Client: The target is a UspA domain-containing protein from Eubacteriales: MFKKIMVATDGSAQAEKALKTAVDLAKTEEAVLTILSVTPVTDMGSEGMIGLSRAEAAKMEVPFLRKAQEYAANHNVDARTLTLYGHPGQVIVDYLNGHPHDLAVLGHRGMSNIQAFLMGSVAYKVANLAPCAVLIVK

The starting binder is: MKIEETFPLFIPEKENGKRLSLWYIIERKGDEFTIYAGFYDDDGKLILIPVVKIKGKEYEILNKKPKTKLEIVLEIAKRLKKN

Here is the predicted structure of the unmutated complex.
Amino acid sequence: MFKKIMVATDGSAQAEKALKTAVDLAKTEEAVLTILSVTPVTDMGSEGMIGLSRAEAAKMEVPFLRKAQEYAANHNVDARTLTLYGHPGQVIVDYLNGHPHDLAVLGHRGMSNIQAFLMGSVAYKVANLAPCAVLIVK
Amino acid sequence: MKIEETFPLFIPEKENGKRLSLWYIIERKGDEFTIYAGFYDDDGKLILIPVVKIKGKEYEILNKKPKTKLEIVLEIAKRLKKN
Repeated sequence: MFKKIMVATDGSAQAEKALKTAVDLAKTEEAVLTILSVTPVTDMGSEGMIGLSRAEAAKMEVPFLRKAQEYAANHNVDARTLTLYGHPGQVIVDYLNGHPHDLAVLGHRGMSNIQAFLMGSVAYKVANLAPCAVLIVK
Repeated sequence: MKIEETFPLFIPEKENGKRLSLWYIIERKGDEFTIYAGFYDDDGKLILIPVVKIKGKEYEILNKKPKTKLEIVLEIAKRLKKN
């Protein structure tokens, strides 16, 4: 089935369910799992977000990624973590275009109406533009 | 019986040199999965057509493949069902 799976997480409860689903799929397929976090550096236009440079942001530990990697390891899944920076939807699509994966797994809360999902969420942007299959987990 | 989970699934497809995203919805109700294919009608309304039902180890094709790559969708659904 799939041998290279990516899951995007922001540490939220919705992302946790997506992570667990991705770990279960990777375990069943004996796949390599990439656990990706995107730290938004939004409103970076000319004024910049303040307070943190990219270098400072890169040095911050991301505790939920460590917990996610431990969860994968406890289920015998070979997992790697990665932190990227920027606008989440675009960053994820760009990453997938440059690094082939067989499946991308994303979480999404509040999807009681498919039409609302289709109206520009990060998950929808990735699902519509990604070069691989995209599974959404609520 | 109530819907416990839904899993939108988008499969990239190339037709006539152009990319499009085929999409399905995998719906779980207890030990049953129903897979729907999504279409837009002429008014832009979303139409969901059930194409497969999975119960236990058996599955039933409810409609001919209205979209390509149904095998990939079935494999993902079977894996989700095991968990």

Consultant: All structures and outcomes here are a model's predictions, plausible but unverified by measurement.

Client: Take the binder replacements F to W at position 7, R to D at position 19 and I to A at position 25, all in strands. Do they strengthen or weaken the complex?

Consultant: The starting binder has no reliable placement, so these residues have no assignable partners. The mutant is predicted to weaken the complex. It also lacks a reliable placement, so contacts cannot explain why.

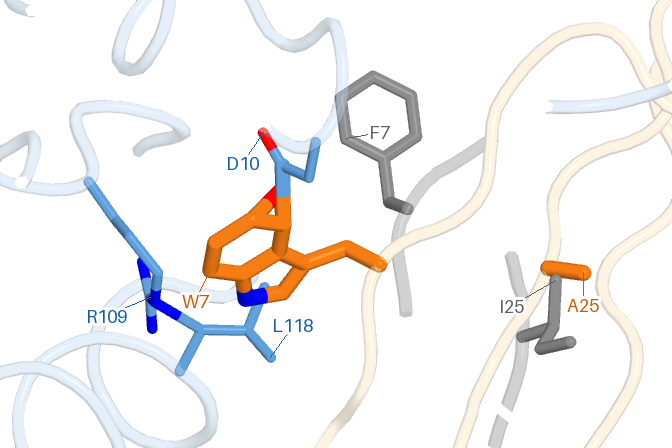
Binder positions 7 (F to W) and 25 (I to A), superimposed near target D10, R109 and L118, with old side chains gray, new ones orange and target residues blue. Each close-up shows one of several predicted models, with close polar atoms joined by dashes; the discussion ignores those that don't recur across predictions.

Client: How would you describe the impact of Y to F at position 40, a strand residue without known partners?

Consultant: Negative, most likely. The ring loses its hydroxyl and the binder remains unplaced, leaving the cause unclear.

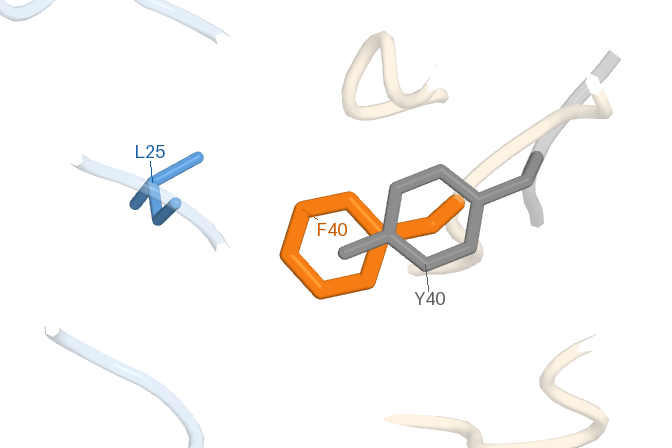
Y to F at position 40, superimposed near target L25.

Client: Would L to F at position 80, in the helix and also without known partners, outcompete the running best?

Consultant: No, it would plausibly lose. Again no dependable binding geometry emerges to explain it.

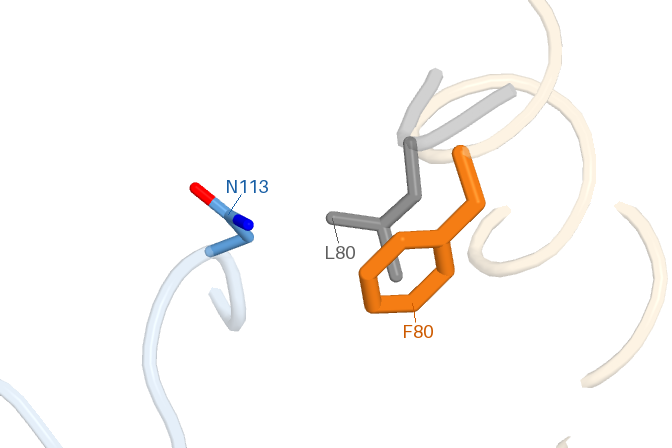
L to F at position 80, superimposed near target N113.

Client: Is R to A at position 79, its equally unplaced neighbor, likely to hurt the interaction?

Consultant: No, it should help, and this becomes the running best. The binder now docks, with A79 against target L25 and T28. Removing a long, charged side chain may let the helix approach this partly hydrophobic patch.

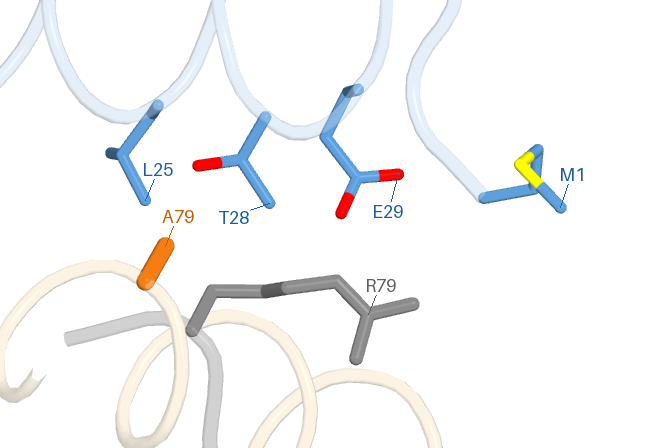
R to A at position 79, with target L25, T28 and E29.

Client: Helix residue E75 hydrogen-bonds to the backbone of target M1, near the like-charged target E29. Does E to R at position 75 strengthen or weaken the complex?

Consultant: It weakens it greatly in the model. The binder loses its defined placement, although opposite charges should attract. Arginine may be too long for this spot.

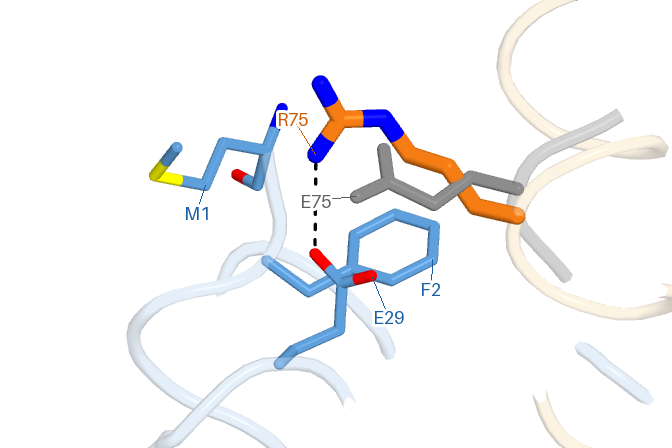
E to R at position 75, with target M1, F2 and E29.

Client: In the first strand, L9 touches target L135, and P12 touches target P131 and C132. What is the impact of L to F at position 9 with P to A at position 12?

Consultant: Strongly negative, most likely. The docking becomes uncertain. Added bulk or the loss of proline's rigid ring could be responsible, but this mutant cannot separate them.

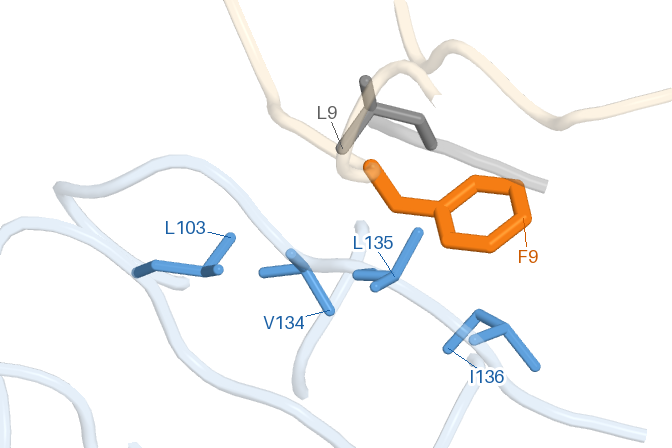
L to F at position 9, superimposed near target L103, V134, L135 and I136.

Client: Strand residue P8 rests on target I136, and their backbones hydrogen-bond. Would P to E at position 8 outcompete the running best?

Consultant: Yes, plausibly by a wide margin, so it is carried forward. E8 keeps the backbone bond, forms a salt bridge with target K138 and hydrogen-bonds to target Y124. Binder T6 gains backbone pairing with K138, and binder F10 reaches Y124. Proline lacks a backbone NH and distorts strands, so replacing it probably improves strand pairing while the acid complements the lysine.

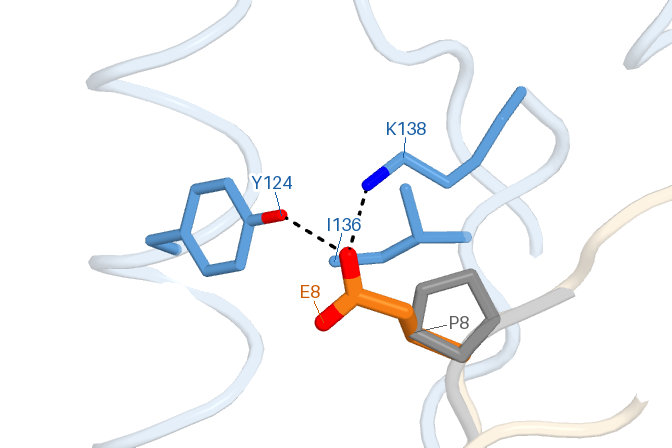
P to E at position 8, with target Y124, I136 and K138.

Client: Loop residue D31 has no lasting partner, while helix residue I72 lies against target M1 and F2. Are D to N at position 31 and I to V at position 72 likely to hurt?

Consultant: No, the interaction probably stays the same, and neither is kept. The shorter V72 touches only M1, and binder A79 takes over target L25 from binder L80. Reaching F2 from position 72 seems dispensable.

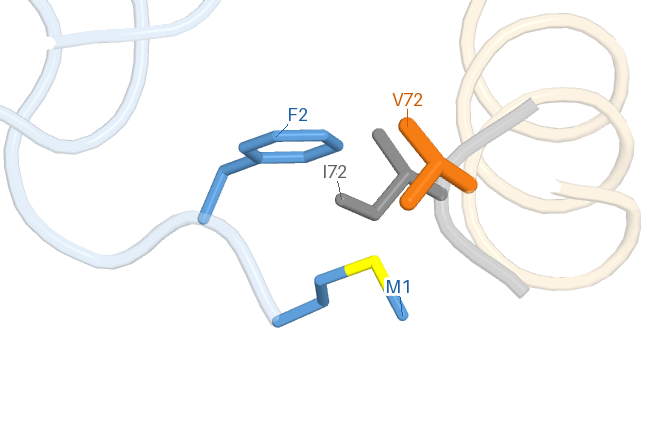
I to V at position 72, with target M1 and F2.

Client: E75 now touches target M1, F2 and E29, and helix residue I76 touches target F2 and L103. Does E to R at position 75 with I to K at position 76 strengthen or weaken the complex?

Consultant: It is predicted to weaken it greatly. R75 forms a salt bridge with E29 but leaves M1 and F2, while K76 only grazes target L25 and L103. The new charge pair apparently cannot repay the lost hydrophobic packing.

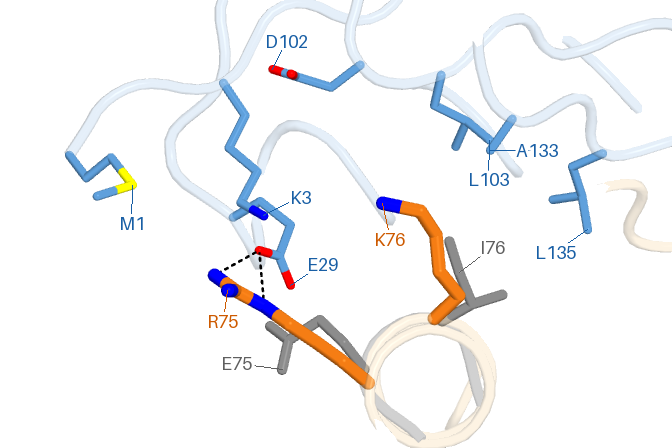
E to R at position 75 and I to K at position 76, with target M1, E29 and L103.

Client: E8 engages target Y124, I136 and K138, P12 touches target C132, and terminal N83 is free. What is the impact of E to D at position 8, P to S at position 12 and N to Y at position 83?

Consultant: Strongly negative, most likely. The shorter D8 keeps the salt bridge but misses Y124. S12 trades C132 for a hydrogen bond to the backbone of target A130, and Y83 finds no partner. Either loss could matter.

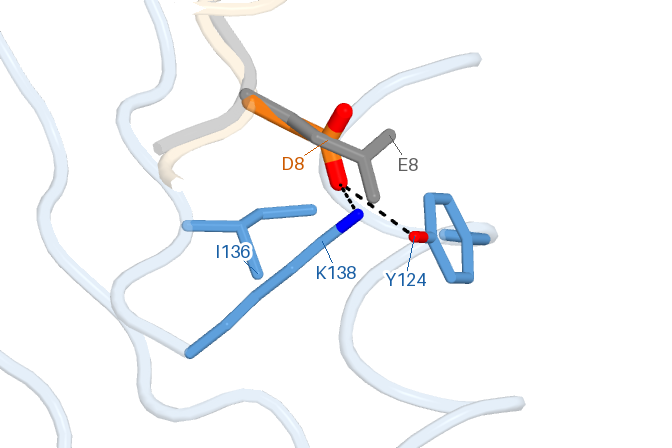
E to D at position 8, with target Y124, I136 and K138.

Client: Would I to E at position 76, which touches target F2 and L103, with N to K at the free position 83 outcompete the running best?

Consultant: No, it would plausibly lose badly. The binder no longer docks reliably. Both charges have now fared poorly at position 76, suggesting a cost to burying charge there, though neither was tried alone.

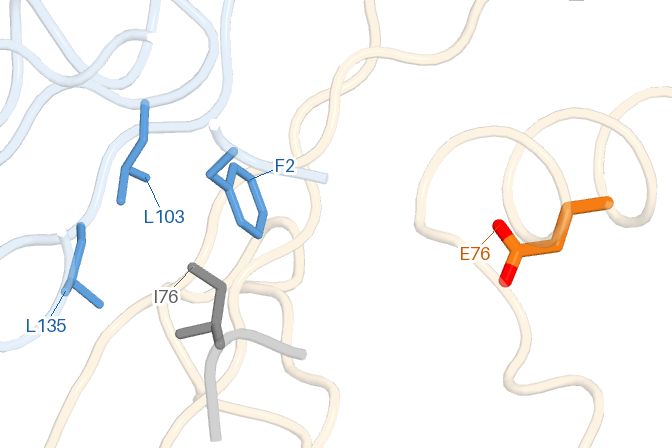
I to E at position 76, superimposed near target F2, L103 and L135.

Client: Is I to T at position 72, beside target M1 and F2, likely to hurt?

Consultant: No, binding probably stays the same, and I72 remains. Threonine merely brushes F2, suggesting again that this packing contributes little.

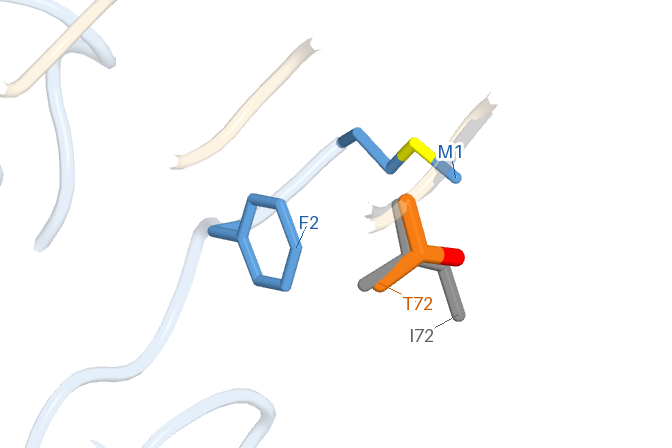
I to T at position 72, with target M1 and F2.

Client: Strand residue F10 touches target Y124, A127 and I136 and pairs with the backbone of target V134, while P12 touches target C132. Does F to L at position 10 with P to K at position 12 strengthen or weaken the complex?

Consultant: It weakens it greatly in the model. L10 keeps A127 and the backbone pairing but loses Y124 and I136. K12 keeps C132 and hydrogen-bonds to the backbones of target A127 and N128. Those bonds apparently cannot make up for losing the aromatic ring, the proline or both.

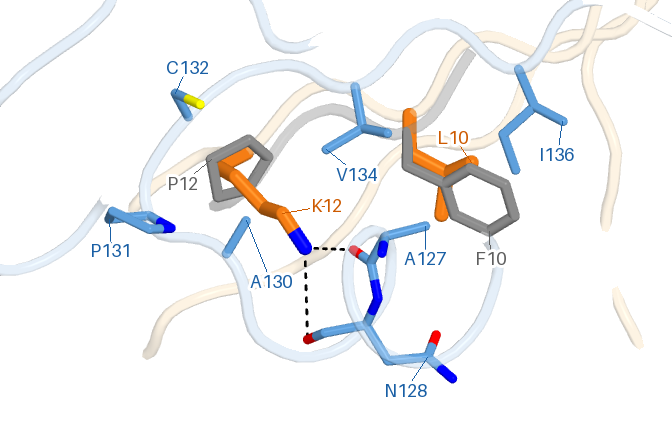
F to L at position 10 and P to K at position 12, with target A127, N128, C132 and I136.

Client: In the second strand, S21 grazes target A127 and N128. E75 touches target M1, F2 and E29, and I76 touches target F2 and L103. What is the impact of S to V at position 21, E to H at position 75 and I to T at position 76?

Consultant: Positive, most likely, and all three enter the running best. V21 packs against N128, H75 keeps its neighbors and hydrogen-bonds to E29, and T76 retains only F2. Histidine may relieve repulsion without sacrificing packing, and valine suits strands, but no replacement can be credited alone.

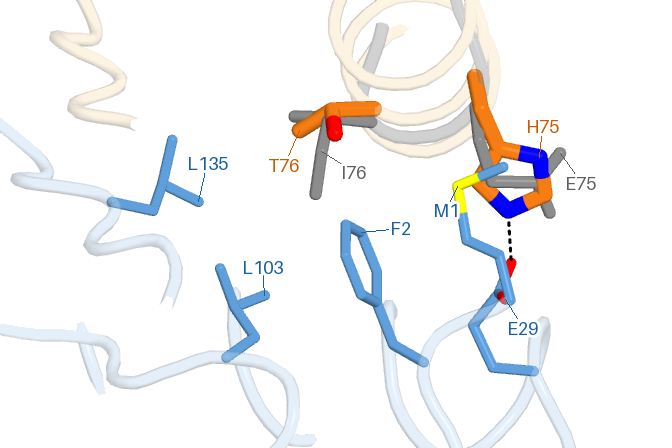
E to H at position 75 and I to T at position 76, with target M1, F2, E29 and L103.

Client: Would K to R at position 45, a strand residue with no lasting target contact, outcompete the running best?

Consultant: Plausibly not; they look evenly matched, so K45 stays. Arginine keeps the charge and also finds no partner.

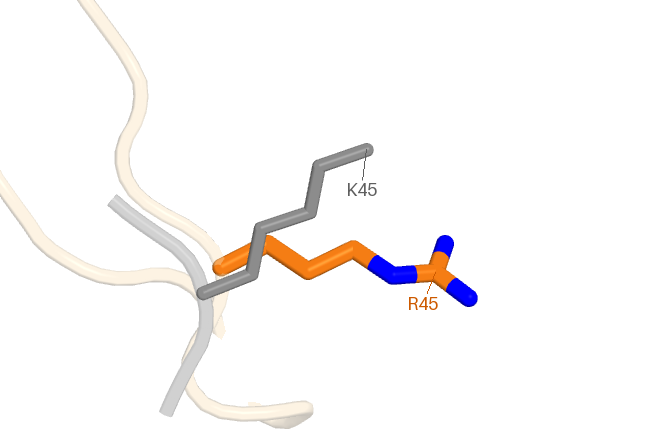
K to R at position 45, with no target residue close enough to draw.

Client: Strand residue I54, loop residue K67 and helix residue L70 have no stable target contacts. Are I to V at position 54, K to H at position 67 and L to R at position 70 likely to hurt?

Consultant: Yes, they likely hurt a great deal. The docking becomes unreliable, which direct contacts do not explain. Perhaps the binder's own fold is disturbed.

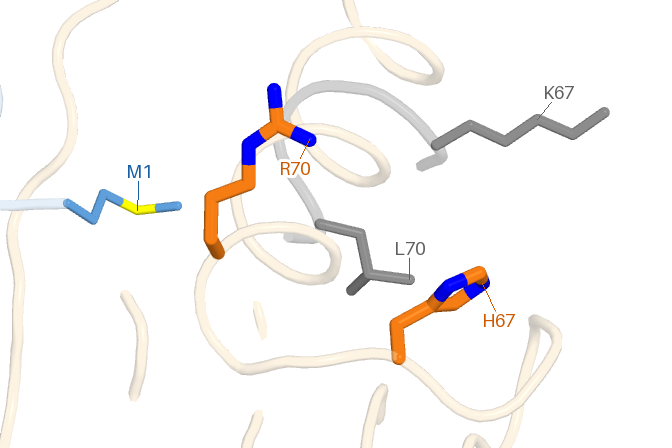
K to H at position 67 and L to R at position 70, superimposed near target M1.

Client: L9 touches target L135, while I11 has no steady partner. Does L to F at position 9 with I to V at position 11 strengthen or weaken the complex?

Consultant: It is predicted to do neither, and is set aside. F9 spreads across target A133, V134 and L135, binder F7 reaches L135, and V11 stays free. Phenylalanine's fit here casts suspicion on the earlier loss of P12, although the binder has since changed.

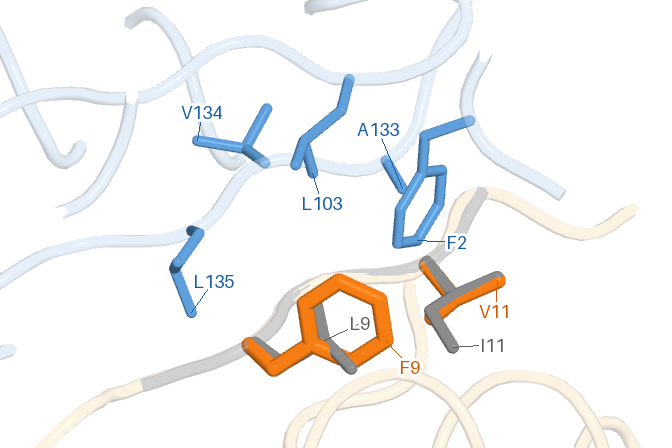
L to F at position 9 and I to V at position 11, with target A133, V134 and L135.

Client: E8 engages target Y124, I136 and K138. I72 grazes target M1 and F2, and A79 grazes target L25, T28 and E29. What is the impact of E to R at position 8, I to Y at position 72 and A to F at position 79?

Consultant: Strongly negative, most likely. R8 touches target M119 and I136, but puts a positive charge beside K138. Y72 rests on M1 and F2, and F79 on target T21, D24 and L25. Meanwhile binder T6, F10 and T76 all lose packing. Repulsion is a plausible cause, though the added bulk may also displace the helix.

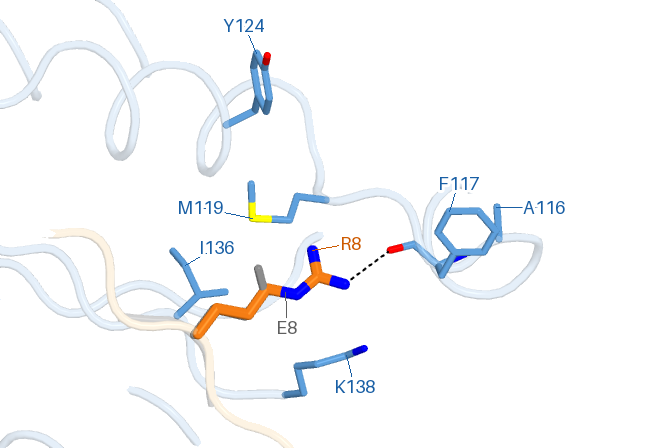
E to R at position 8, with target M119, Y124, I136 and K138.

Client: Strand residues E5 and I49 lack steady partners. Would E to Q at position 5 with I to V at position 49 outcompete the running best?

Consultant: Yes, plausibly, and both are kept. Q5 only brushes target V137, and V49 stays free. Elsewhere, binder F7 meets target L135, binder E71 meets target M1, and binder N83 hydrogen-bonds to target T28. The benefit seems indirect, and its source is unclear.

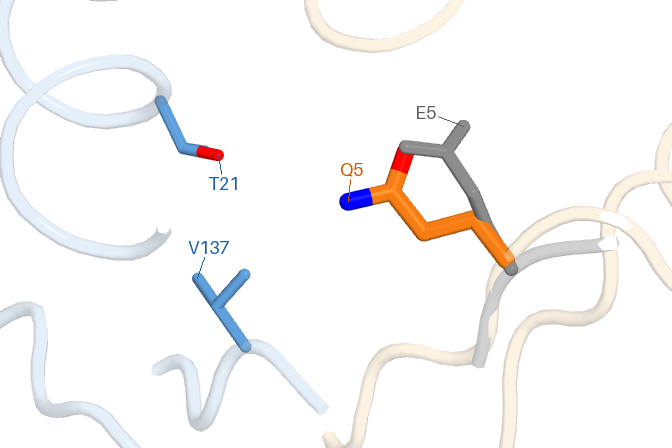
E to Q at position 5, with target T21 and V137.

Client: Which design is best overall?

Consultant: That last mutant, which has a confidently modelled interface and is predicted to bind far better than the start: MKIEQTFELFIPEKENGKRLVLWYIIERKGDEFTIYAGFYDDDGKLILVPVVKIKGKEYEILNKKPKTKLEIVLHTAKALKKN

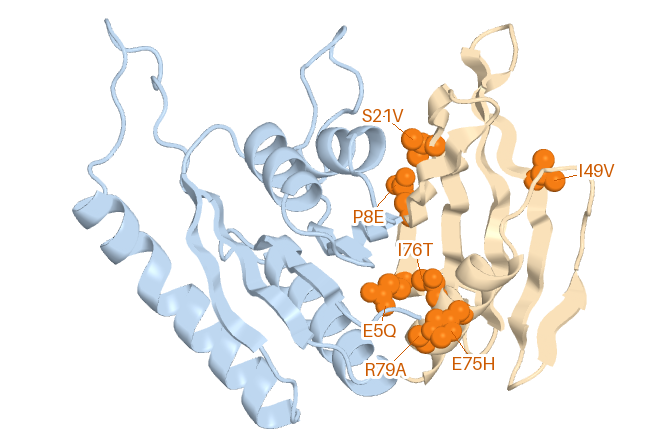
The final complex, with the target pale blue, the binder pale orange and side chains that differ from the start as orange spheres.

Client: What does this target want from a binder?

Consultant: The predictions favor a strand that pairs with the target's own: binder T6, E8 and F10 hydrogen-bond to the backbones of target K138, I136 and V134. Position 8 does best with glutamate facing K138. Hydrophobic residues at positions 7 and 9 cover target L135, and aromatic F10 covers target A127 and I136. Proline seems preferred at position 12, though it was never replaced alone. Nearby, binder R19 and V21 engage target N128.

On the helix, the predictions favor histidine at position 75 against target M1, F2 and E29, an uncharged residue at 76 and a small one at 79, with binder L80 on target L25 and L135. Position 72 tolerates smaller side chains.

They argue against proline at position 8 and arginine at 75. More tentatively, they disfavor positive charge at 8, either charge at 76, bulk at 79, and trading hydrophobic packing for an isolated polar bond.